# Tuning a minibinder against SsgA

The starting design is a helical, 64-residue minibinder set against SsgA, a sporulation and cell division protein from Nocardiopsis.

Target: MSAATITHHTQWMSSDDDQTVHDLQLAYDPAHPYAIEARFVLDSSDPDAVLVWEVDRGVLDQGVASWAGDGDVRVRVWTPLPTLVLVELLDGITGRWGRFLARRTELEAFLAETYRLVPSGTEHVDVDATVAALLTGGEL

Starting binder: MISKEDLSDYEREQLYERIYKALERYFEKNGGDQKKEILRLLKKFKNGEISFVYFLKELKKLLK

The predicted pose of the binder on its target:
């Protein structure tokens, strides 16, 4: 659970099924400066019904300009209509890629806001704390 | 990894060194039945094959 400094409420359209519209929040926390959170709201009446994908900020930034990929994320300008960006996210449970269309200028504006807050090359991560939290799982 | 990331080669090497030291301290105290897999994943990060964010996500899975 992270406290985001920048949040942006948006909608992405699924390109696979009847073009379902998904409500989500894009979030950025300077304590995790390399990560963008895509928080999918599954049920507005249940605050715990949220799915979160962490996406590398640089990967998203390159993807909205042309193409980029990273393990479980693929981002590219959508060829049929370049004002849209195709975001593909691997569902680790099903092994299937979800395919979503986002507005390019909206992603660009969000990213620009994150880079104004934490410019490239100024990122700081408390590595010892990060690794300790992951390794203990709850030891603390 | 061919994508542009925020990390320079120098910054990636510095993160690698710090992560390795932190993991080493943990394994000395606690042992680690997944040490080999974790170090293999860390090597992929060091070599630029995966991003820092993806490395952390996979590390989290291995530690569950």
């Amino acid at each position: 659970m992270s406290a985001a400094t920048i949040t942006h409420h948006t909608q992405w359209m699924s390109s696979d099924d009847d073009q379902t519209v998904h409500d989500l929040q894009l979030a950025y926390d300077p304590a995790h400066p390399y990560a963008i959170e895509a928080r999918f709201v599954l049920d507005s009446s249940d605050p715990d019904a949220v799915l979160v994908w962490e996406v590398d900020r640089g990967v998203l930034d390159q993807g909205v300009a042309s193409w980029a990929g990273d393990g479980d994320v693929r981002v590219r300008v959508w060829t049929p209509l370049p004002t849209l960006v195709l975001v593909e996210l691997l569902d680790g449970i099903t092994g299937r890629w979800g395919r979503f269309l986002a507005r390019r200028t909206e992603l660009e504006a969000f990213l620009a806001e994150t880079y104004r807050l934490v410019p490239s090359g100024t990122e700081h991560v408390d590595v010892d704390a990060t690794v300790a939290a992951l390794l203990t799982g709850g030891e603390l | 990894m061919i994508s542009k990331e925020d990390l320079s080669d120098y910054e990636r090497e510095q993160l690698y060194e710090r992560i390795y030291k932190a993991l080493e301290r943990y394994f000395e105290k606690n042992g680690g039945d997944q040490k080999k897999e974790i170090l293999r994943l860390l090597k992929k990060f060091k070599n630029g094959e995966i991003s820092f964010v993806y490395f952390l996500k996979e590390l989290k899975k291995l530690l569950k």

The binder's first and third helices cover a hydrophobic stretch of the target, from V127 to L135. The third also meets target Y34 and an acidic patch comprising E54, D56, D70 and D72, while the binder's N-terminal loop lies near target Q62 and G69.

Every structure and outcome here is computed, not measured. Each variant is compared with the template, the best design up to that point. Mutated residues belong to the binder, and the partners they touch belong to the target.

## Variant 1

Problem: R18 rests on V127, I19 on V131, and Y54 on D70, G71 and D72. What do R18A, I19K and Y54N do?

Solution: Predicted affinity falls sharply. No reliable pose emerges, perhaps because two side chains shrink and a charge lands beside a valine.

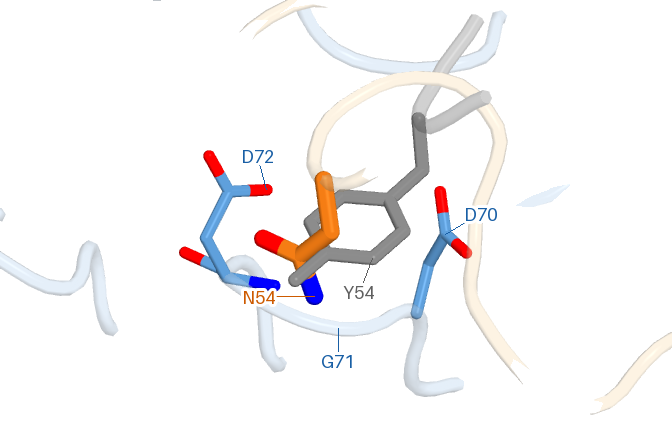
Y54N overlaid on the template's pose near target D70, G71 and D72, with the old side chain gray, the new orange and target residues blue. Dashes in these pictures mark polar contacts in a single prediction; the description keeps to bonds found in a majority of the models.

## Variant 2

Problem: K4 touches Q62 and hydrogen-bonds to it through the backbone. How does K4H fare?

Solution: It is predicted to be tolerated, without gain, so the template stays. Histidine only grazes D56 and G58, suggesting that lysine's contact is dispensable.

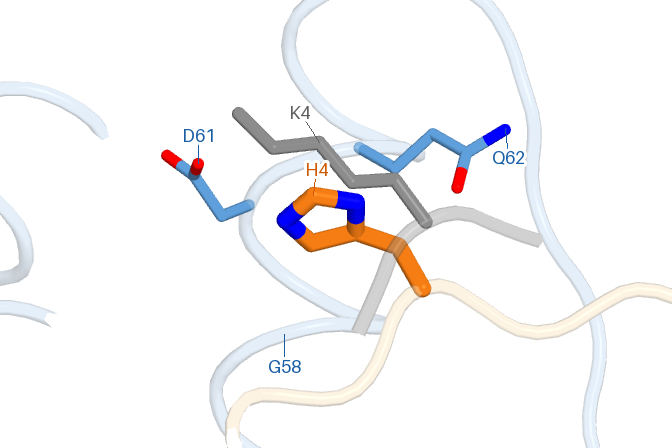
K4H beside target G58, D61 and Q62.

## Variant 3

Problem: F52 meets Y34 and V125; V53 meets Y34, A35, E54 and D56; Y54 covers D70 to D72. What follows from F52V, V53I and Y54T?

Solution: The variant is predicted to bind more weakly. Its placement is uncertain; losing two aromatic rings may leave too little packing surface.

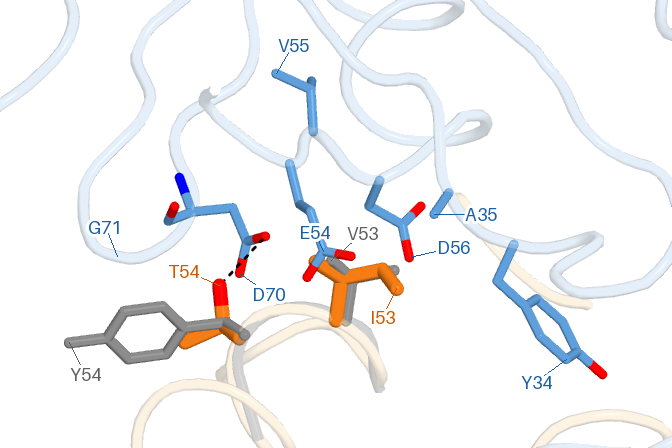
V53I and Y54T near target Y34, E54, D56 and D70.

## Variant 4

Problem: R18 touches V127, V53 sits between Y34 and D56, and L63 contacts L134 and L135. What about R18I, V53M and L63V?

Solution: Binding is far less likely, by the model, which finds no convincing pose. Methionine may overfill valine's niche, though any of the mutations could be responsible.

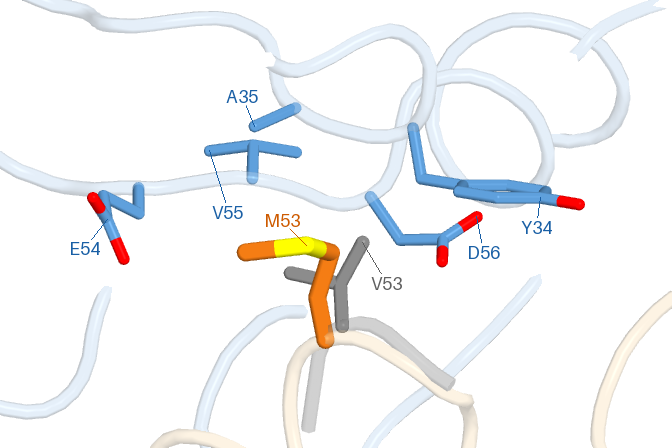
V53M among target Y34, A35, E54 and D56.

## Variant 5

Problem: K4 touches Q62, K57 bonds to E54's backbone and salt-bridges D72, and L63 meets L134 and L135. What do K4A, K57F and L63D bring?

Solution: They are predicted to be severely damaging, leaving no dependable pose. Phenylalanine cannot replace lysine's polar bonds, and aspartate probably suits the leucines poorly.

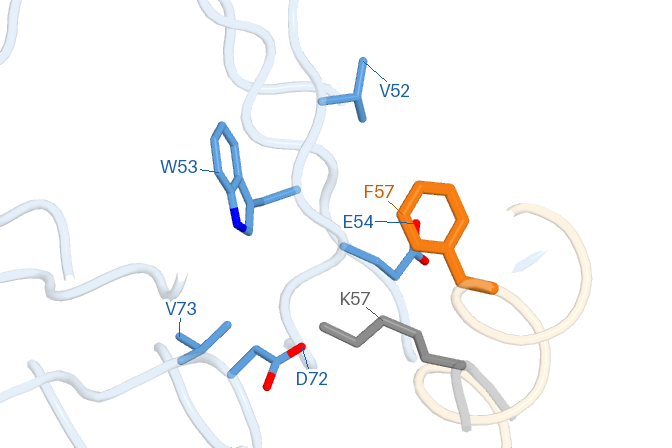
K57F near target E54 and D72.

## Variant 6

Problem: E5 lies near the similarly charged D56, I19 touches V131, and K60 touches L134. How do E5D, I19L and K60R fare?

Solution: Predicted affinity rises, and this becomes the template. D5 remains near D56, L19 moves to V127, and R60 keeps L134 while adding a salt bridge to E54. That bridge plausibly helps, but its contribution is not isolated.

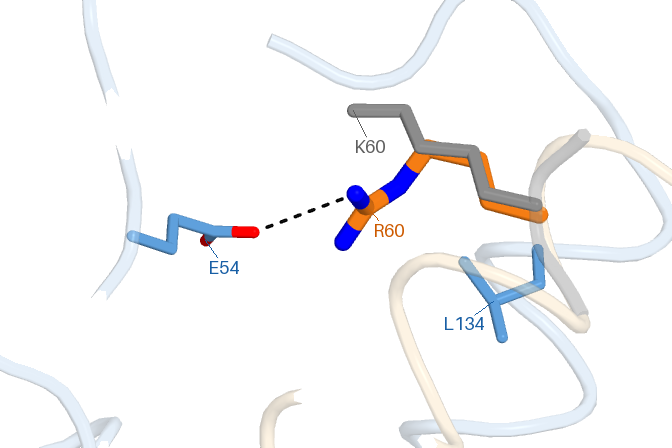
K60R with target E54 and L134.

## Variant 7

Problem: D5 neighbours D56, L15 touches Y34, and L56 touches T130. What do D5F, L15F and L56F do?

Solution: Predicted affinity is lower. The binder shifts, with F5 on G58 and Q62, F15 on V127, T130 and V131, and F56 on T130 and L134. The rings may find room only by displacing it.

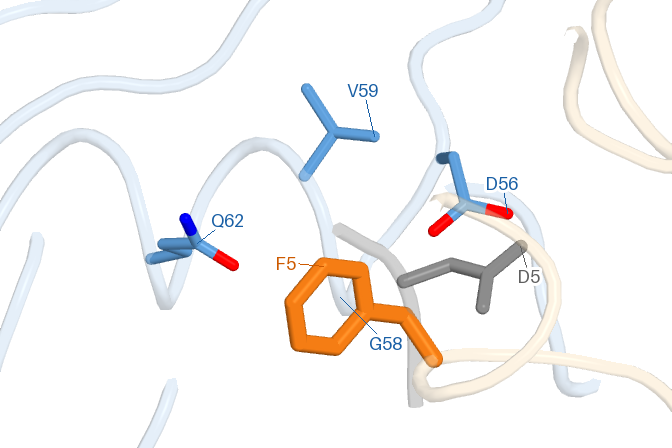
D5F near target D56, G58 and Q62.

## Variant 8

Problem: D5 is near D56, L7 touches Y34, and R60 engages E54 and L134. What follows from D5I, L7Q and R60H?

Solution: Weaker binding is predicted. I5 and Q7 make no lasting contact, and H60 keeps only L134. Histidine, shorter and mostly neutral, loses the salt bridge, a likely part of the cost.

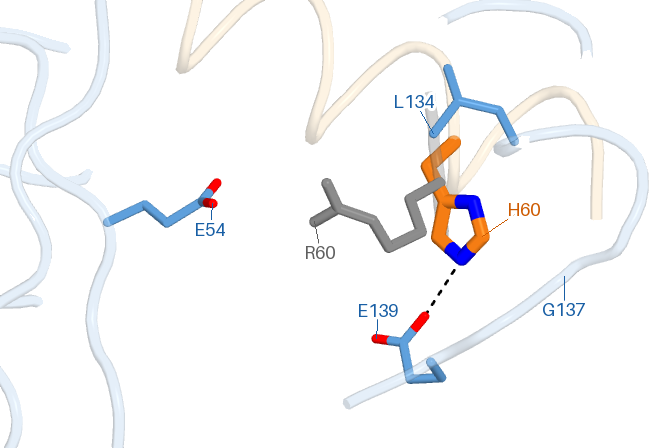
R60H with target E54 and L134.

## Variant 9

Problem: Y26 rests on L135, while F52 and V53 share Y34. What about Y26F, F52R and V53F?

Solution: Predicted affinity falls steeply, and no pose is trustworthy. A charge at 52 and a ring in valine's niche could each disrupt the packing.

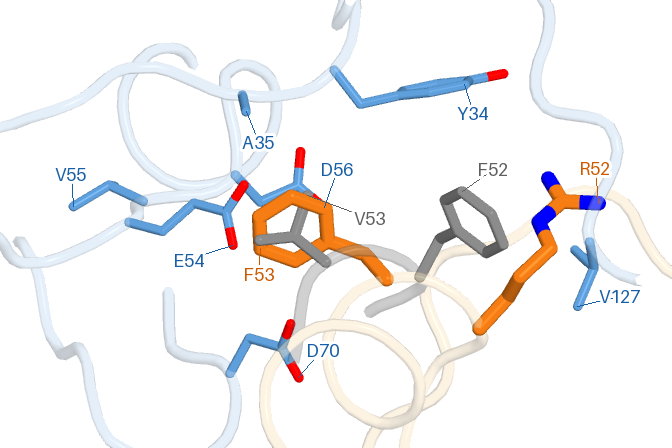
V53F and F52R near target Y34, A35 and D56.

## Variant 10

Problem: L7 and F52 touch Y34, and K57 binds E54 and D72. How do L7D, F52L and K57F fare?

Solution: The model makes this variant much less likely to bind and cannot place it confidently. Weakening the Y34 cluster while removing a salt bridge may be too costly.

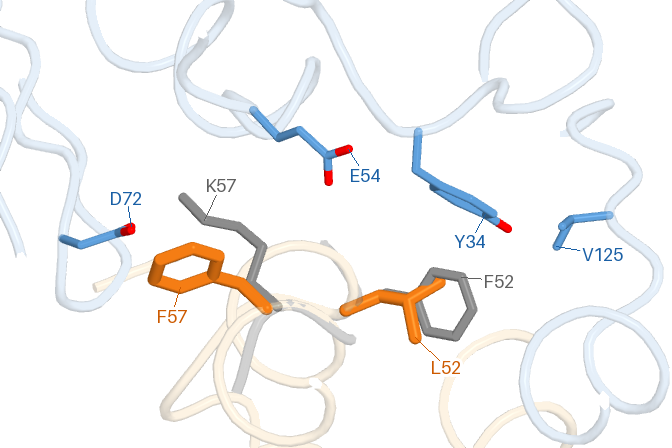
K57F and F52L near target Y34, E54 and D72.

## Variant 11

Problem: E11 sits near the acidic E123, F52 against Y34 and V125, and K57 against E54 and D72. What do E11N, F52R and K57N bring?

Solution: Predicted affinity is far lower, with no settled pose. Any relief of repulsion seems outweighed by losing the ring and the positive charge at 57.

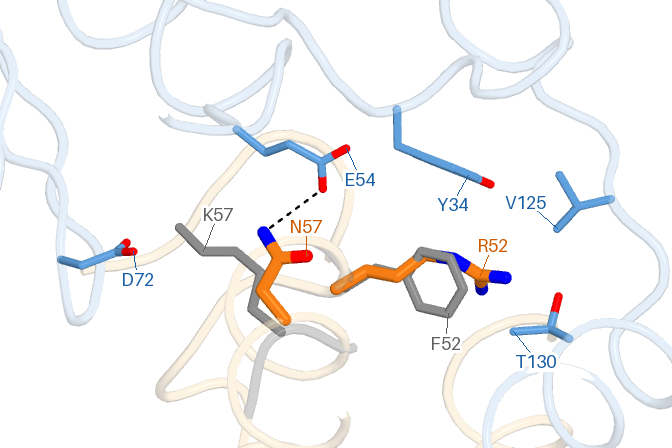
F52R and K57N near target Y34, E54 and D72.

## Variant 12

Problem: D6 salt-bridges target R57, hydrogen-bonds Y115, touches G58 and lies near E123. What does D6G do?

Solution: It is predicted to be advantageous and joins the template. G6 only brushes Q62, but binder S3 gains a hydrogen bond to G69's backbone, and binder A22 meets D128. Glycine may let the loop settle better, repaying the lost bonds.

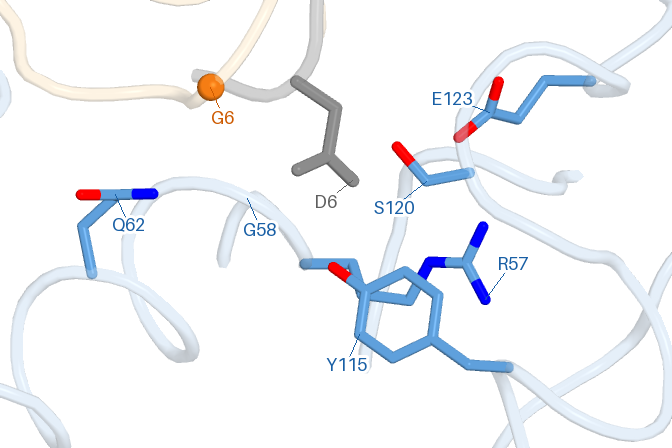
D6G near target R57, Q62, Y115 and E123.

## Variant 13

Problem: K4 now touches Q62, W67 and A68; R18 contacts V127 and V125's backbone; A22 meets D128 and V131. What follows from K4N, R18K and A22G?

Solution: The variant is predicted to bind more tightly, and all three mutations are kept. N4 hydrogen-bonds W67's backbone, while K18 and G22 scarcely reach the target. Binder S3 pairs backbone to backbone with G69, and binder L56 and K57 gain L140. A better-anchored loop may contribute.

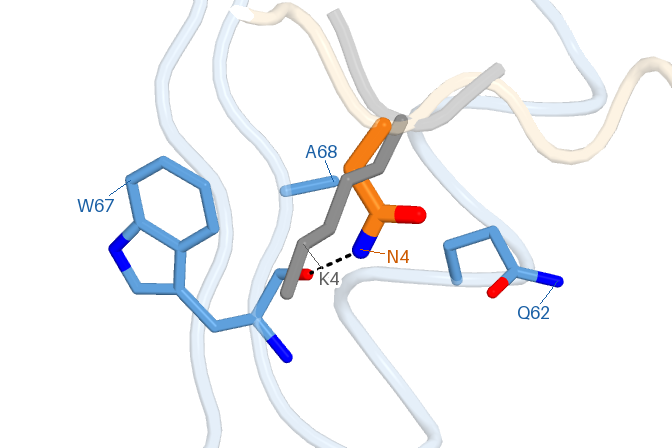
K4N with target Q62, W67 and A68.

## Variant 14

Problem: L15 touches Y34, Y26 covers V131 and L135, and K35 has no stable partner. How do L15Y, Y26H and K35A fare?

Solution: Predicted affinity falls heavily. Y15 hydrogen-bonds Y34 and reaches V127, H26 keeps only L135, and A35 stays free. Binder S3 and N4 lose their hydrogen bonds and binder R25 its bridge to D128, probably outweighing the gains.

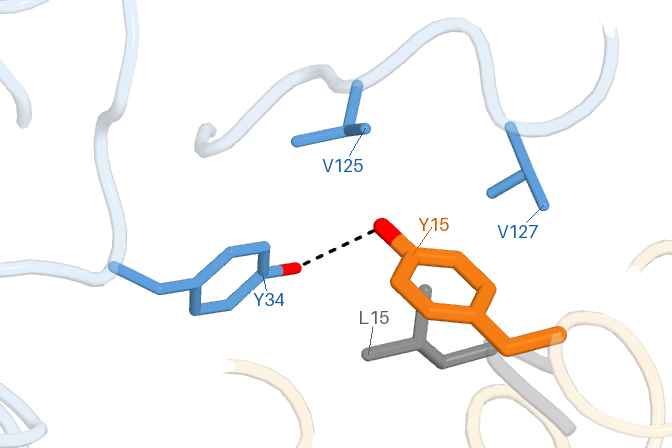
L15Y near target Y34, V125 and V127.

## Variant 15

Problem: S3 pairs with G69, R25 salt-bridges D128, and F52 touches Y34. What about S3V, R25E and F52L?

Solution: Together they are predicted to be damaging. L52 retains Y34, but V3 trades its hydrogen bond for contact with D70, and binder N4 loses its bond to W67. E25 disengages, presumably repelled by D128.

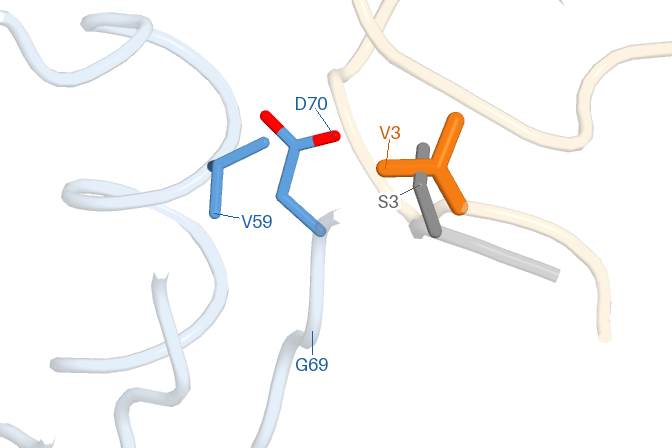
S3V near target V59, G69 and D70.

## Variant 16

Problem: L15 lies against Y34. What does L15Y do alone?

Solution: Much weaker binding is predicted. Tyrosine again engages Y34 and V127, but the binder shifts and its S3 and N4 hydrogen bonds vanish. The ring appears too bulky here, and could by itself explain variant 14.

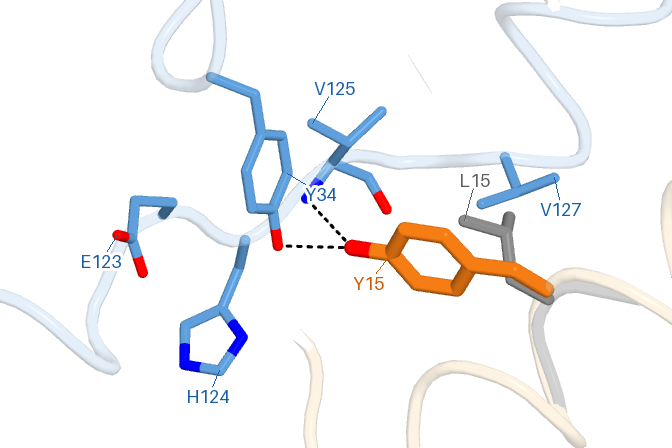
L15Y near target Y34, V125 and V127, with the template laid onto the variant's pose.

## Variant 17

Problem: D5 skims D56, G58, V59 and Q62; G22 skims V127 and D128; L63 touches L134 and L135. What do D5Y, G22Y and L63D bring?

Solution: Predicted affinity is much lower. Y5 bonds to G69's backbone, Y22 contacts D128, V131, A132 and L140, and D63 loses L134 while bonding to T136's backbone. The binder moves, perhaps pushed by the rings, and its S3 and N4 hydrogen bonds break.

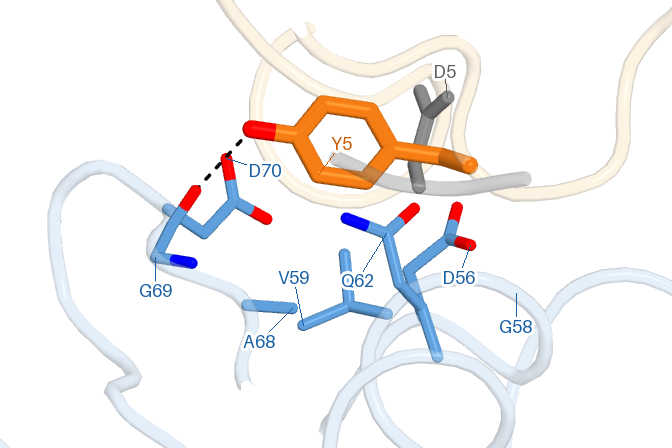
D5Y near target G58, V59 and G69.

## What SsgA wants from a binder

The best design is variant 13, carrying K4N, E5D, D6G, R18K, I19L, A22G and K60R. Its modelled interface is confident, and its predicted affinity is far higher than the starting design's.

Final binder: MISNDGLSDYEREQLYEKLYKGLERYFEKNGGDQKKEILRLLKKFKNGEISFVYFLKELRKLLK

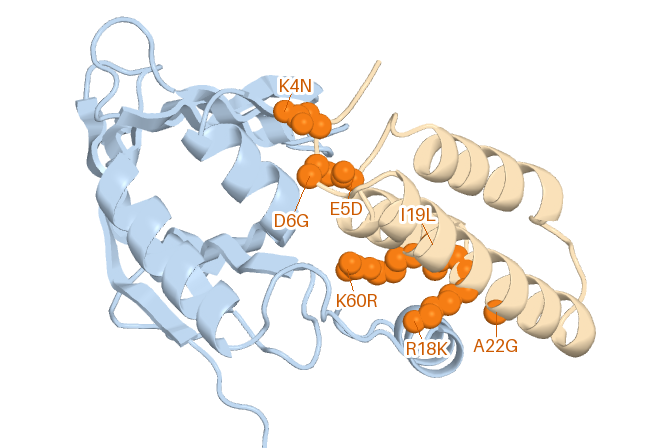
The final complex, with the target pale blue, the binder pale orange and side chains that differ from the start as orange spheres.

The predictions favor a compact hydrophobic face: binder L15, F52 and a small V53 around target Y34, with binder L19, Y26, L56, L59 and L63 along the target's V127 to L140 stretch. They favor positive side chains opposite target acids, pairing binder K57 with D72, R60 with E54 and R25 with D128. Binder S51 and Y54 supply a hydrogen-bonding hydroxyl and a ring at the target's D70 loop. In the binder's own loop, small polar S3 and N4 bond to the target backbone, and glycine is preferred to aspartate at 6.

The clearest thing to avoid is tyrosine at binder position 15. Rings at 5 and 22, larger side chains at 53, acids at 25 and 63, and loss of positive charge at 57 or 60 also look unfavorable, although these appear only in combinations. New contacts are of doubtful value when they pull the binder out of its pose.